# Side-chain swaps in a minibinder against a ribosomal-protein-alanine N-acetyltransferase

Target, a ribosomal-protein-alanine N-acetyltransferase from Micrococcales (possibly one domain of it): MFESRQLSESVSMRVLRPSDAAALATAYVRNRAYLSPWEPVRPEEYYTEAWQAADISNRLVAHEAKEGYPFALFAGDMLVGRFNLAGIVRGPFQSAGLGYWVDSKYAGRGVATAAVQAIVEIARDELGLHRIEASTLLHNGGSQRVLLKSGFRQIGMAPRYLQIAGKWQDHNLYQIVLHD

Starting minibinder, 64 residues: SREDLLEEFYKAASPMIKRKKDRMSDESKEFFVKFLVEYLEEAGFSPEEIEEFEKLIRRELFER

The two are predicted to dock like this:
């Protein structure tokens, strides 16, 4: 797997390591108010280093099995985003799901688009995936623009798709088809 | 404290283990332990603390 990929002069992307737990917890604390409207309600323990270390370990197990790729973005030592390619299904489907966020200071600066585009390249060229799926809240214009700029197309809307911020909310469904 | 942090880590890991272990291969269980131990080593826990914690996690993972 890749050790690191430069997305810009200041931001790189790589797979999470166990030692990233502190940086990830710090990033979640820093971005808590910014992210909470777009995420499920989290228990208080979610914002601890211990929780993130256990979660990273769990995701790395899936990564060893080639079933998930828990990418993170770094500006120096600071974790500034998380891009999780997960739920990989092979056979005639060859699909994965993508979920992500960037630090509030990096929103609207092309960082998320660069990361998604890099993941699309990895999924197509290195993982041999046929499809990536993603979903967004209807009012999440920023995420929708990132997906569209990266070549995703809307394929539908799922009513009450996920429980976000305590409510079952509608989502726009997107996919990108990577090869024939 | 260090003891508090280990207790927090166990409290975080145990529900994940309970949810997943019946669907995990022995190889996946070994990797889970490996990654938890790597974290604890880098976080500065002593070999004795890590060994004791590992025994607890392995018991929960591998025993049914």
């Amino acid at each position: 797997m890749f050790e690191s990929r430069q997305l810009s002069e200041s931001v790189s992307m790589r797979v999470l390591r166990p030692s990233d737990a502190a940086a990830l917890a710090t990033a979640y604390v820093r971005n808590r108010a910014y992210l909470s409207p777009w995420e499920p309600v989290r228990p208080e323990e979610y914002y601890t280093e211990a929780w993130q270390a256990a979660d990273i370990s769990n995701r790395l197990v899936a990564h060893e099995a080639k079933e998930g790729y828990p990418f993170a973005l770094f500006a120096g030592d600071m974790l500034v985003g998380r891009f999780n390619l997960a739920g990989i299904v092979r056979g005639p489907f060859q699909s994965a799901g993508l979920g992500y966020w960037v630090d509030s200071k990096y929103a609207g600066r092309g960082v998320a688009t660069a990361a998604v585009q890099a993941i699309v390249e990895i999924a197509r060229d290195e993982l041999g995936l046929h499809r990536i799926e993603a979903s967004t809240l209807l009012h999440n214009g920023g995420s929708q623009r990132v997906l569209l700029k990266s070549g995703f197309r809307q394929i539908g809307m799922a009513p009450r798709y996920l429980q976000i911020a305590g409510k079952w909310q509608d989502h726009n469904l997107y996919q990108i088809v990577l090869h024939d | 404290s260090r003891e508090d942090l280990l207790e927090e880590f166990y409290k975080a890991a145990s529900p994940m283990i309970k949810r997943k272990k019946d669907r995990m291969s022995d190889e996946s269980k070994e990797f889970f332990v490996k990654f938890l131990v790597e974290y604890l080593e880098e976080a500065g826990f002593s070999p004795e603390e890590i060994e004791e914690f590992e025994k607890l996690i392995r018991r929960e993972l591998f025993e049914r």

The site is mostly helical, formed by target residues from Glu49 to Glu67 and a patch around Pro18. It mixes nonpolar side chains, including Trp51, Leu60 and Val61, with polar and acidic ones. The starting binder meets it with Phe9, Ala12, Met16 and Lys20 from helix 1, and Phe31, Phe32, Phe35, Glu38, Tyr39 and Glu42 from helix 2.

All structures and binding effects described here are computed, not measured. Each variant makes one swap in the baseline, which is the best design so far.

## Variant 1: Met16Arg

Met16Arg leaves computed binding about the same. On helix 1, Met16 lies against the target's Trp51, Ala54 and Asp55. Arginine keeps only the Asp55 contact but forms a salt bridge there, while the binder's Lys20 gains a hydrogen bond to the target's Asn58. The polar gains may roughly offset the lost packing. The starting design remains the baseline.

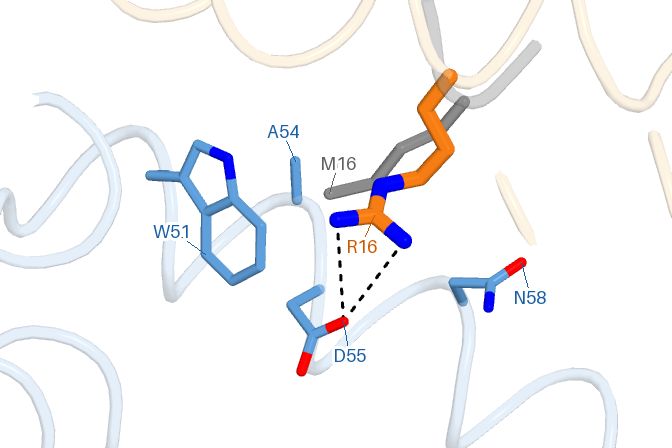
Met16Arg, with the old side chain in gray, the new one in orange, and target residues Trp51, Ala54, Asp55 and Asn58 in blue. The close-ups each come from a single predicted structure, whose polar contacts are dashed; the description keeps to bonds found in a majority of the models.

## Variant 2: Ser28Phe

Ser28Phe underperforms in silico by a wide margin. Ser28, on helix 2, only grazes the target's Val61. A larger nonpolar group could in principle extend that contact, but with phenylalanine the binder cannot be placed reliably on the target. The rigid ring may not fit, although there are no dependable contacts to confirm this. The swap is discarded.

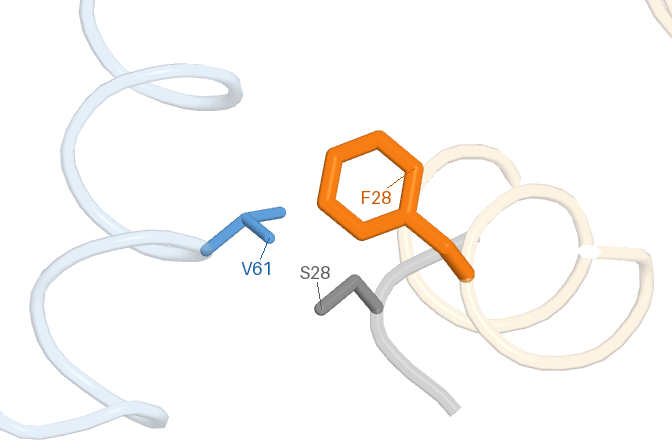
Ser28Phe beside target residue Val61.

## Variant 3: Ser28Lys

Ser28Lys is expected to enhance affinity greatly. Where serine hardly reaches the target's Val61, lysine rests against it and forms a salt bridge with Glu67 in a target loop. Lysine seems suited to both neighbors, offering a flexible hydrocarbon stem to the valine and a positive tip to the glutamate. Elsewhere, the binder's Phe35 gains a backbone hydrogen bond with the target's Ser57 and loses contact with Pro18. This variant becomes the baseline.

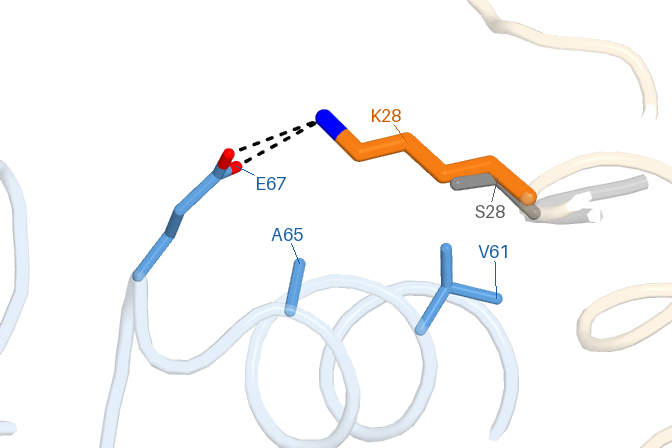
Ser28Lys with target residues Val61, Ala65 and Glu67.

## Variant 4: Met16Arg

When Met16Arg is made alongside Lys28, computed binding goes down sharply. The binder adopts a different pose. Methionine's contacts with the target's Trp51, Ala54 and Asp55 are gone, and arginine instead hydrogen-bonds to the backbone of the target's Arg160, outside the original site.

The contacts do not reveal why the same swap now moves the binder, but the contrast shows that a result in one sequence need not transfer to another. Met16 stays.

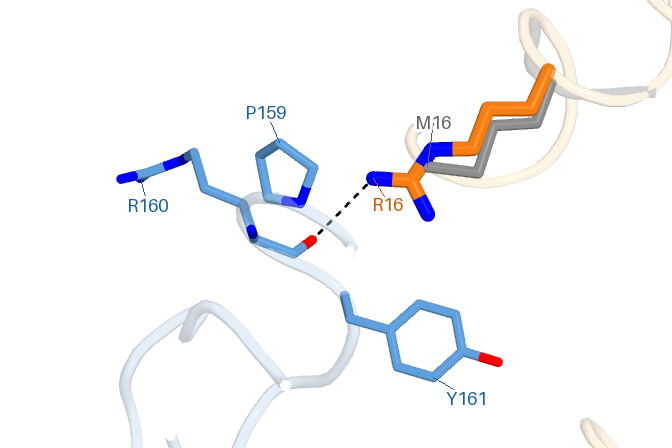
Met16Arg near target residues Pro159, Arg160 and Tyr161, with the old binder superimposed on the new pose.

## Variant 5: Ala12Ile

Ala12Ile underperforms the baseline in silico. On helix 1, Ala12 touches the target's Trp51, and isoleucine reaches Glu45 and Ala50 as well. The binder's Phe35 regains the target's Pro18 but loses its backbone hydrogen bond with Ser57. A bulky, branched side chain may disturb a close approach that alanine permits, so touching more residues need not mean fitting better. Alanine is retained.

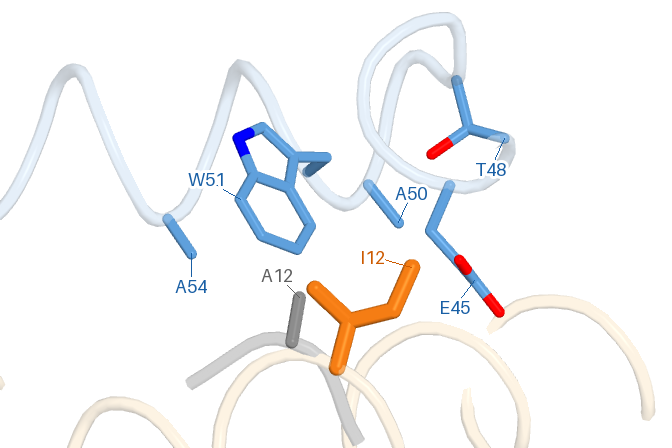
Ala12Ile among target residues Glu45, Thr48, Ala50, Trp51 and Ala54.

## Variant 6: Phe35Thr

A large drop in predicted affinity follows Phe35Thr. From helix 2, the phenylalanine spans the target's Ser57, Leu60, Val61 and Glu64. Threonine hydrogen-bonds to Ser57 and still touches Leu60, but falls short of Val61 and Glu64. The binder's Phe31 picks up contacts with the target's Leu60 and Val61, yet these apparently cannot replace the broad aromatic surface at position 35. The baseline keeps Phe35.

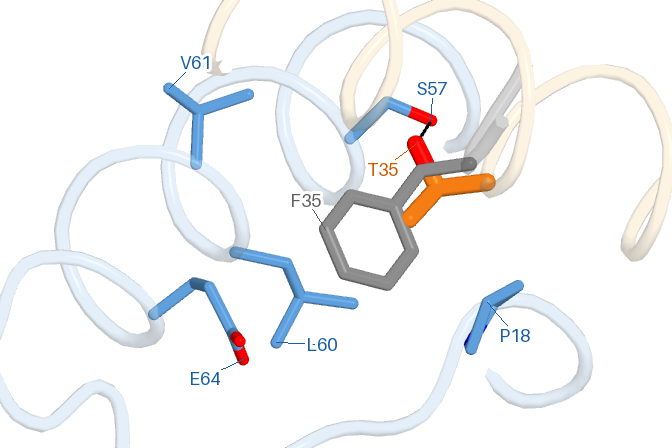
Phe35Thr with target residues Pro18, Ser57, Leu60, Val61 and Glu64.

## Variant 7: Met16Gly

Met16Gly is expected to reduce affinity substantially. Methionine's packing against the target's Trp51, Ala54 and Asp55 disappears, and glycine makes no lasting contact. New contacts form elsewhere, from binder Ala12 to target Ala50 and from binder Phe35 to target Pro18, but seem insufficient. Unlike arginine in the first variant, glycine offers no salt bridge in exchange, and its flexibility may also weaken helix 1. The swap is not kept.

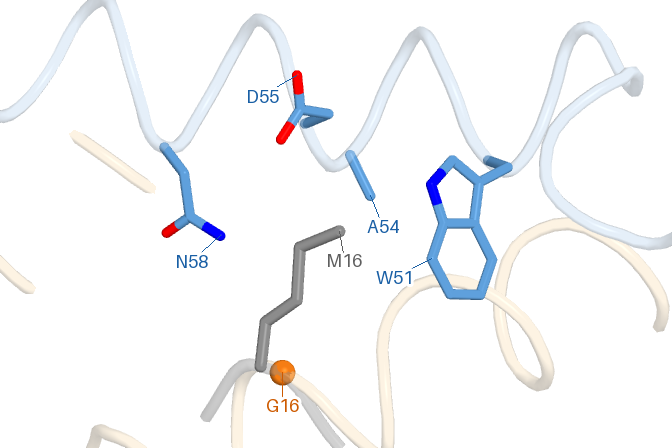
Met16Gly facing target residues Trp51, Ala54, Asp55 and Asn58.

## Variant 8: Tyr39Trp

Computed binding goes down with Tyr39Trp. At this helix 2 position, both aromatic residues touch the target's Pro18, Ala21, Glu49 and Ala53, and both hydrogen-bond to Glu49. The differences lie farther away. Binder Met16 loses target Trp51 and Asp55, and binder Phe35 exchanges its backbone hydrogen bond with target Ser57 for contact with Pro18. The larger ring may keep its own partners at the cost of shifting the rest of the interface. Tyr39 remains.

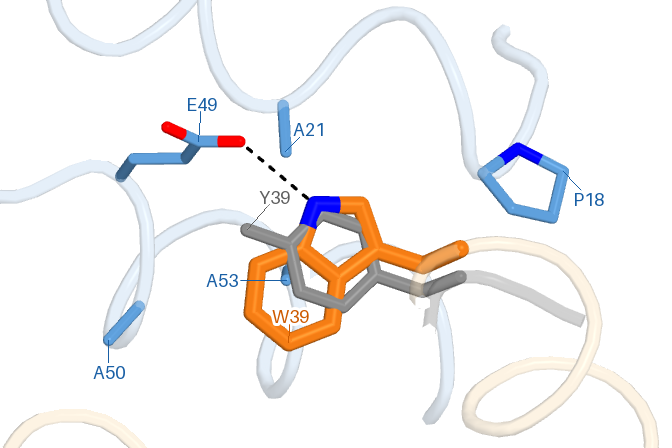
Tyr39Trp among target residues Pro18, Ala21, Glu49, Ala50 and Ala53.

## Variant 9: Lys28Glu

Lys28Glu strongly underperforms in silico. Glutamate still lies against the target's Val61, but puts a negative charge near Glu67, lysine's former salt-bridge partner. Binder Phe9 also loses target Ala54, and binder Phe35 again trades its hydrogen bond with target Ser57 for Pro18. Because the valine contact survives, the change from attraction to repulsion is the likeliest cause. Lys28 stays in the baseline.

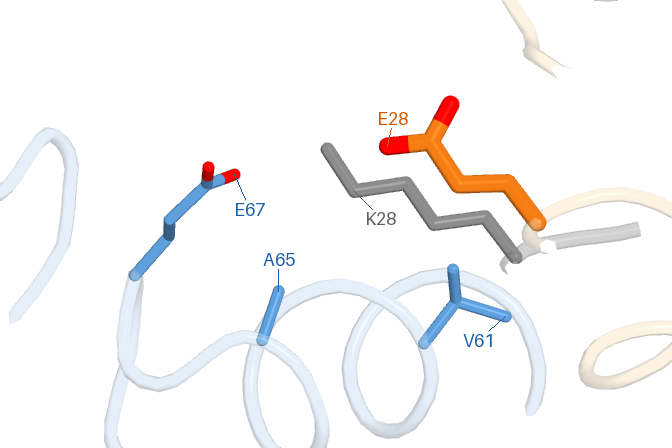
Lys28Glu with target residues Val61, Ala65 and Glu67.

## Variant 10: Ala43Arg

With Ala43Arg, computed binding goes up. Ala43, on helix 2, has no consistent contact with the target, whereas the much longer arginine lies against the target's Glu49 and forms a salt bridge with it. Binder Phe35 gains target Pro18 and loses its backbone hydrogen bond with Ser57, so that exchange can accompany a gain as well as a loss.

The benefit probably comes from adding a charge pair at a position with no packing to sacrifice. The baseline now carries Ser28Lys/Ala43Arg.

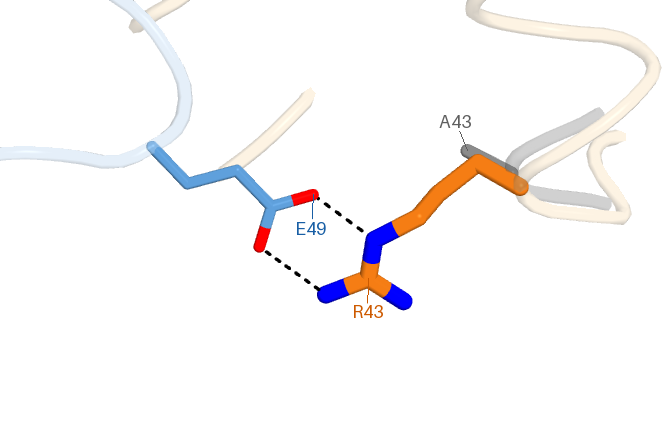
Ala43Arg beside target residue Glu49.

## Variant 11: Phe35Pro

Phe35Pro is expected to reduce affinity severely. Proline keeps contact with the target's Pro18, Ser57 and Leu60 but, like threonine, loses Val61 and Glu64. It also lacks the backbone amide hydrogen used in helical hydrogen bonding, so it may distort helix 2.

Changes across the interface fit that reading. The binder's Leu5, Phe9 and Arg43 lose packing against the target's Ala50, Ala54 and Glu49, respectively, while binder Phe31 gains target Val61 and binder Phe32 gains a backbone hydrogen bond with target Ser57. The baseline is unchanged.

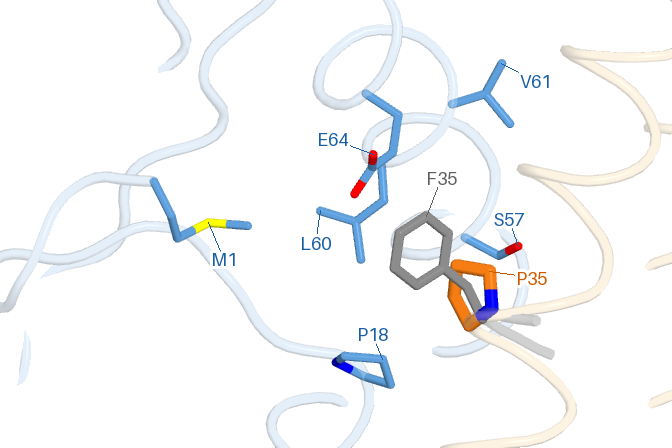
Phe35Pro with target residues including Pro18, Ser57, Leu60, Val61 and Glu64.

## Variant 12: Lys28Phe

Computed binding falls steeply with Lys28Phe. The swap removes the side chain that covers the target's Val61 and pairs with Glu67, and no trustworthy bound arrangement emerges. Together with Ser28Phe, this suggests that the ring itself is poorly tolerated, since serine also lacks the charge yet allows a modelled complex. Lysine is kept.

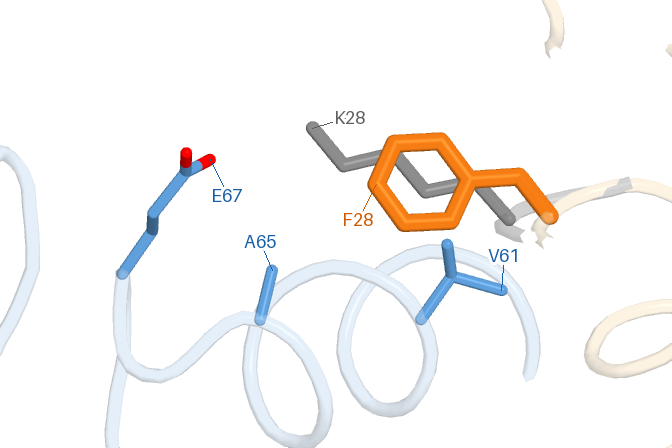
Lys28Phe near target residues Val61, Ala65 and Glu67.

## Variant 13: Ala12Ile

On the Ser28Lys/Ala43Arg baseline, Ala12Ile again underperforms in silico. Isoleucine adds the target's Ala50 to alanine's contact with Trp51, and binder Glu42 gains a hydrogen bond to target Ser19. However, binder Leu5 loses target Ala50, and binder Lys20 loses its hydrogen bond to target Asn58. Both losses lie on helix 1, consistent with extra bulk changing how that helix sits. Ala12 stays.

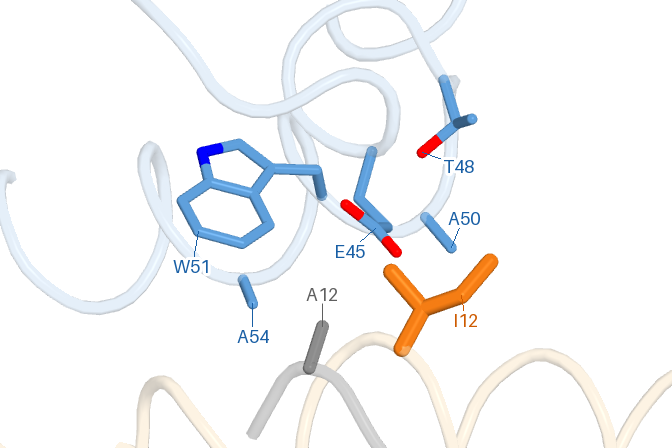
Ala12Ile with target residues Glu45, Thr48, Ala50, Trp51 and Ala54.

## Variant 14: Glu38His

Glu38His brings a large loss of predicted affinity. From helix 2, both glutamate and histidine touch the target's Pro18. The visible losses are remote: binder Leu5 no longer meets target Ala50, and binder Lys20 no longer hydrogen-bonds to target Asn58. Glutamate's charge or its greater preference for helices may matter, but the contacts do not explain so large an effect. Glu38 is retained.

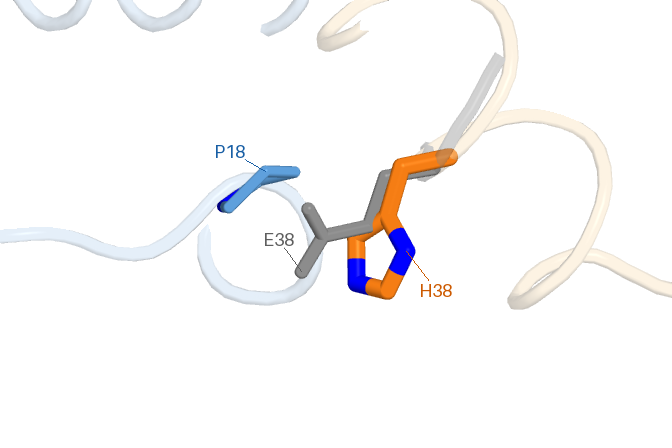
Glu38His beside target residue Pro18.

## Variant 15: Glu27Lys

Glu27Lys is expected to reduce affinity. Neither residue makes a persistent target contact from this helix 2 position, and the only contact lost is the hydrogen bond from binder Lys20 to target Asn58. The cause is unclear and may be indirect. Simply making the binder more positive does not appear to be enough at this acidic site. The swap is discarded.

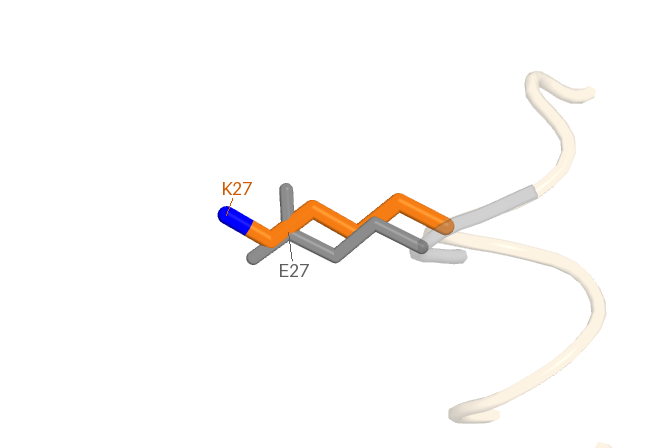
Glu27Lys, with no target residue near enough to be drawn.

## The final design: Ser28Lys/Ala43Arg

The best design overall carries Ser28Lys/Ala43Arg. It far outperforms the starting binder in silico, and its interface is predicted with confidence.

Final sequence: SREDLLEEFYKAASPMIKRKKDRMSDEKKEFFVKFLVEYLEERGFSPEEIEEFEKLIRRELFER

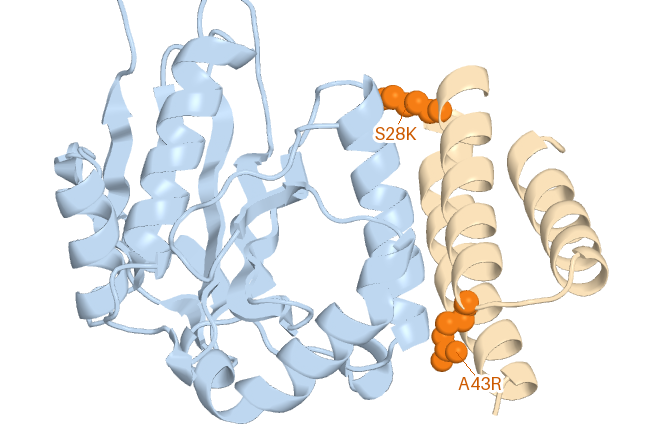
The final complex, with the target in pale blue, the binder in pale orange, and the Ser28Lys/Ala43Arg side chains as orange spheres.

## What this target wants from a binder

The predictions favor an aromatic core on helix 2, flanked by long, positively charged side chains with specific acidic partners. The binder's Phe31, Phe32 and Phe35 cover the target helix from Ser57 to Glu64, and binder Tyr39 sits by target Pro18 while hydrogen-bonding to Glu49. On either side, binder Lys28 pairs with target Glu67, and binder Arg43 with target Glu49. Glutamate is preferred over histidine at binder position 38, for reasons that remain unclear.

On helix 1, the models favor a small residue at position 12 against the target's Trp51, and methionine at position 16 over Ala54 and Asp55. The binder's Leu5, Phe9 and Lys20 complete that face, although no swap tests them.

The predictions argue against phenylalanine or a negative charge at binder position 28, extra bulk at 12 or 39, and threonine or proline in place of the ring at 35. At position 16, glycine is costly and arginine is neutral at best. Added positive charge improves computed binding where it reaches a target carboxylate without giving up that position's existing packing.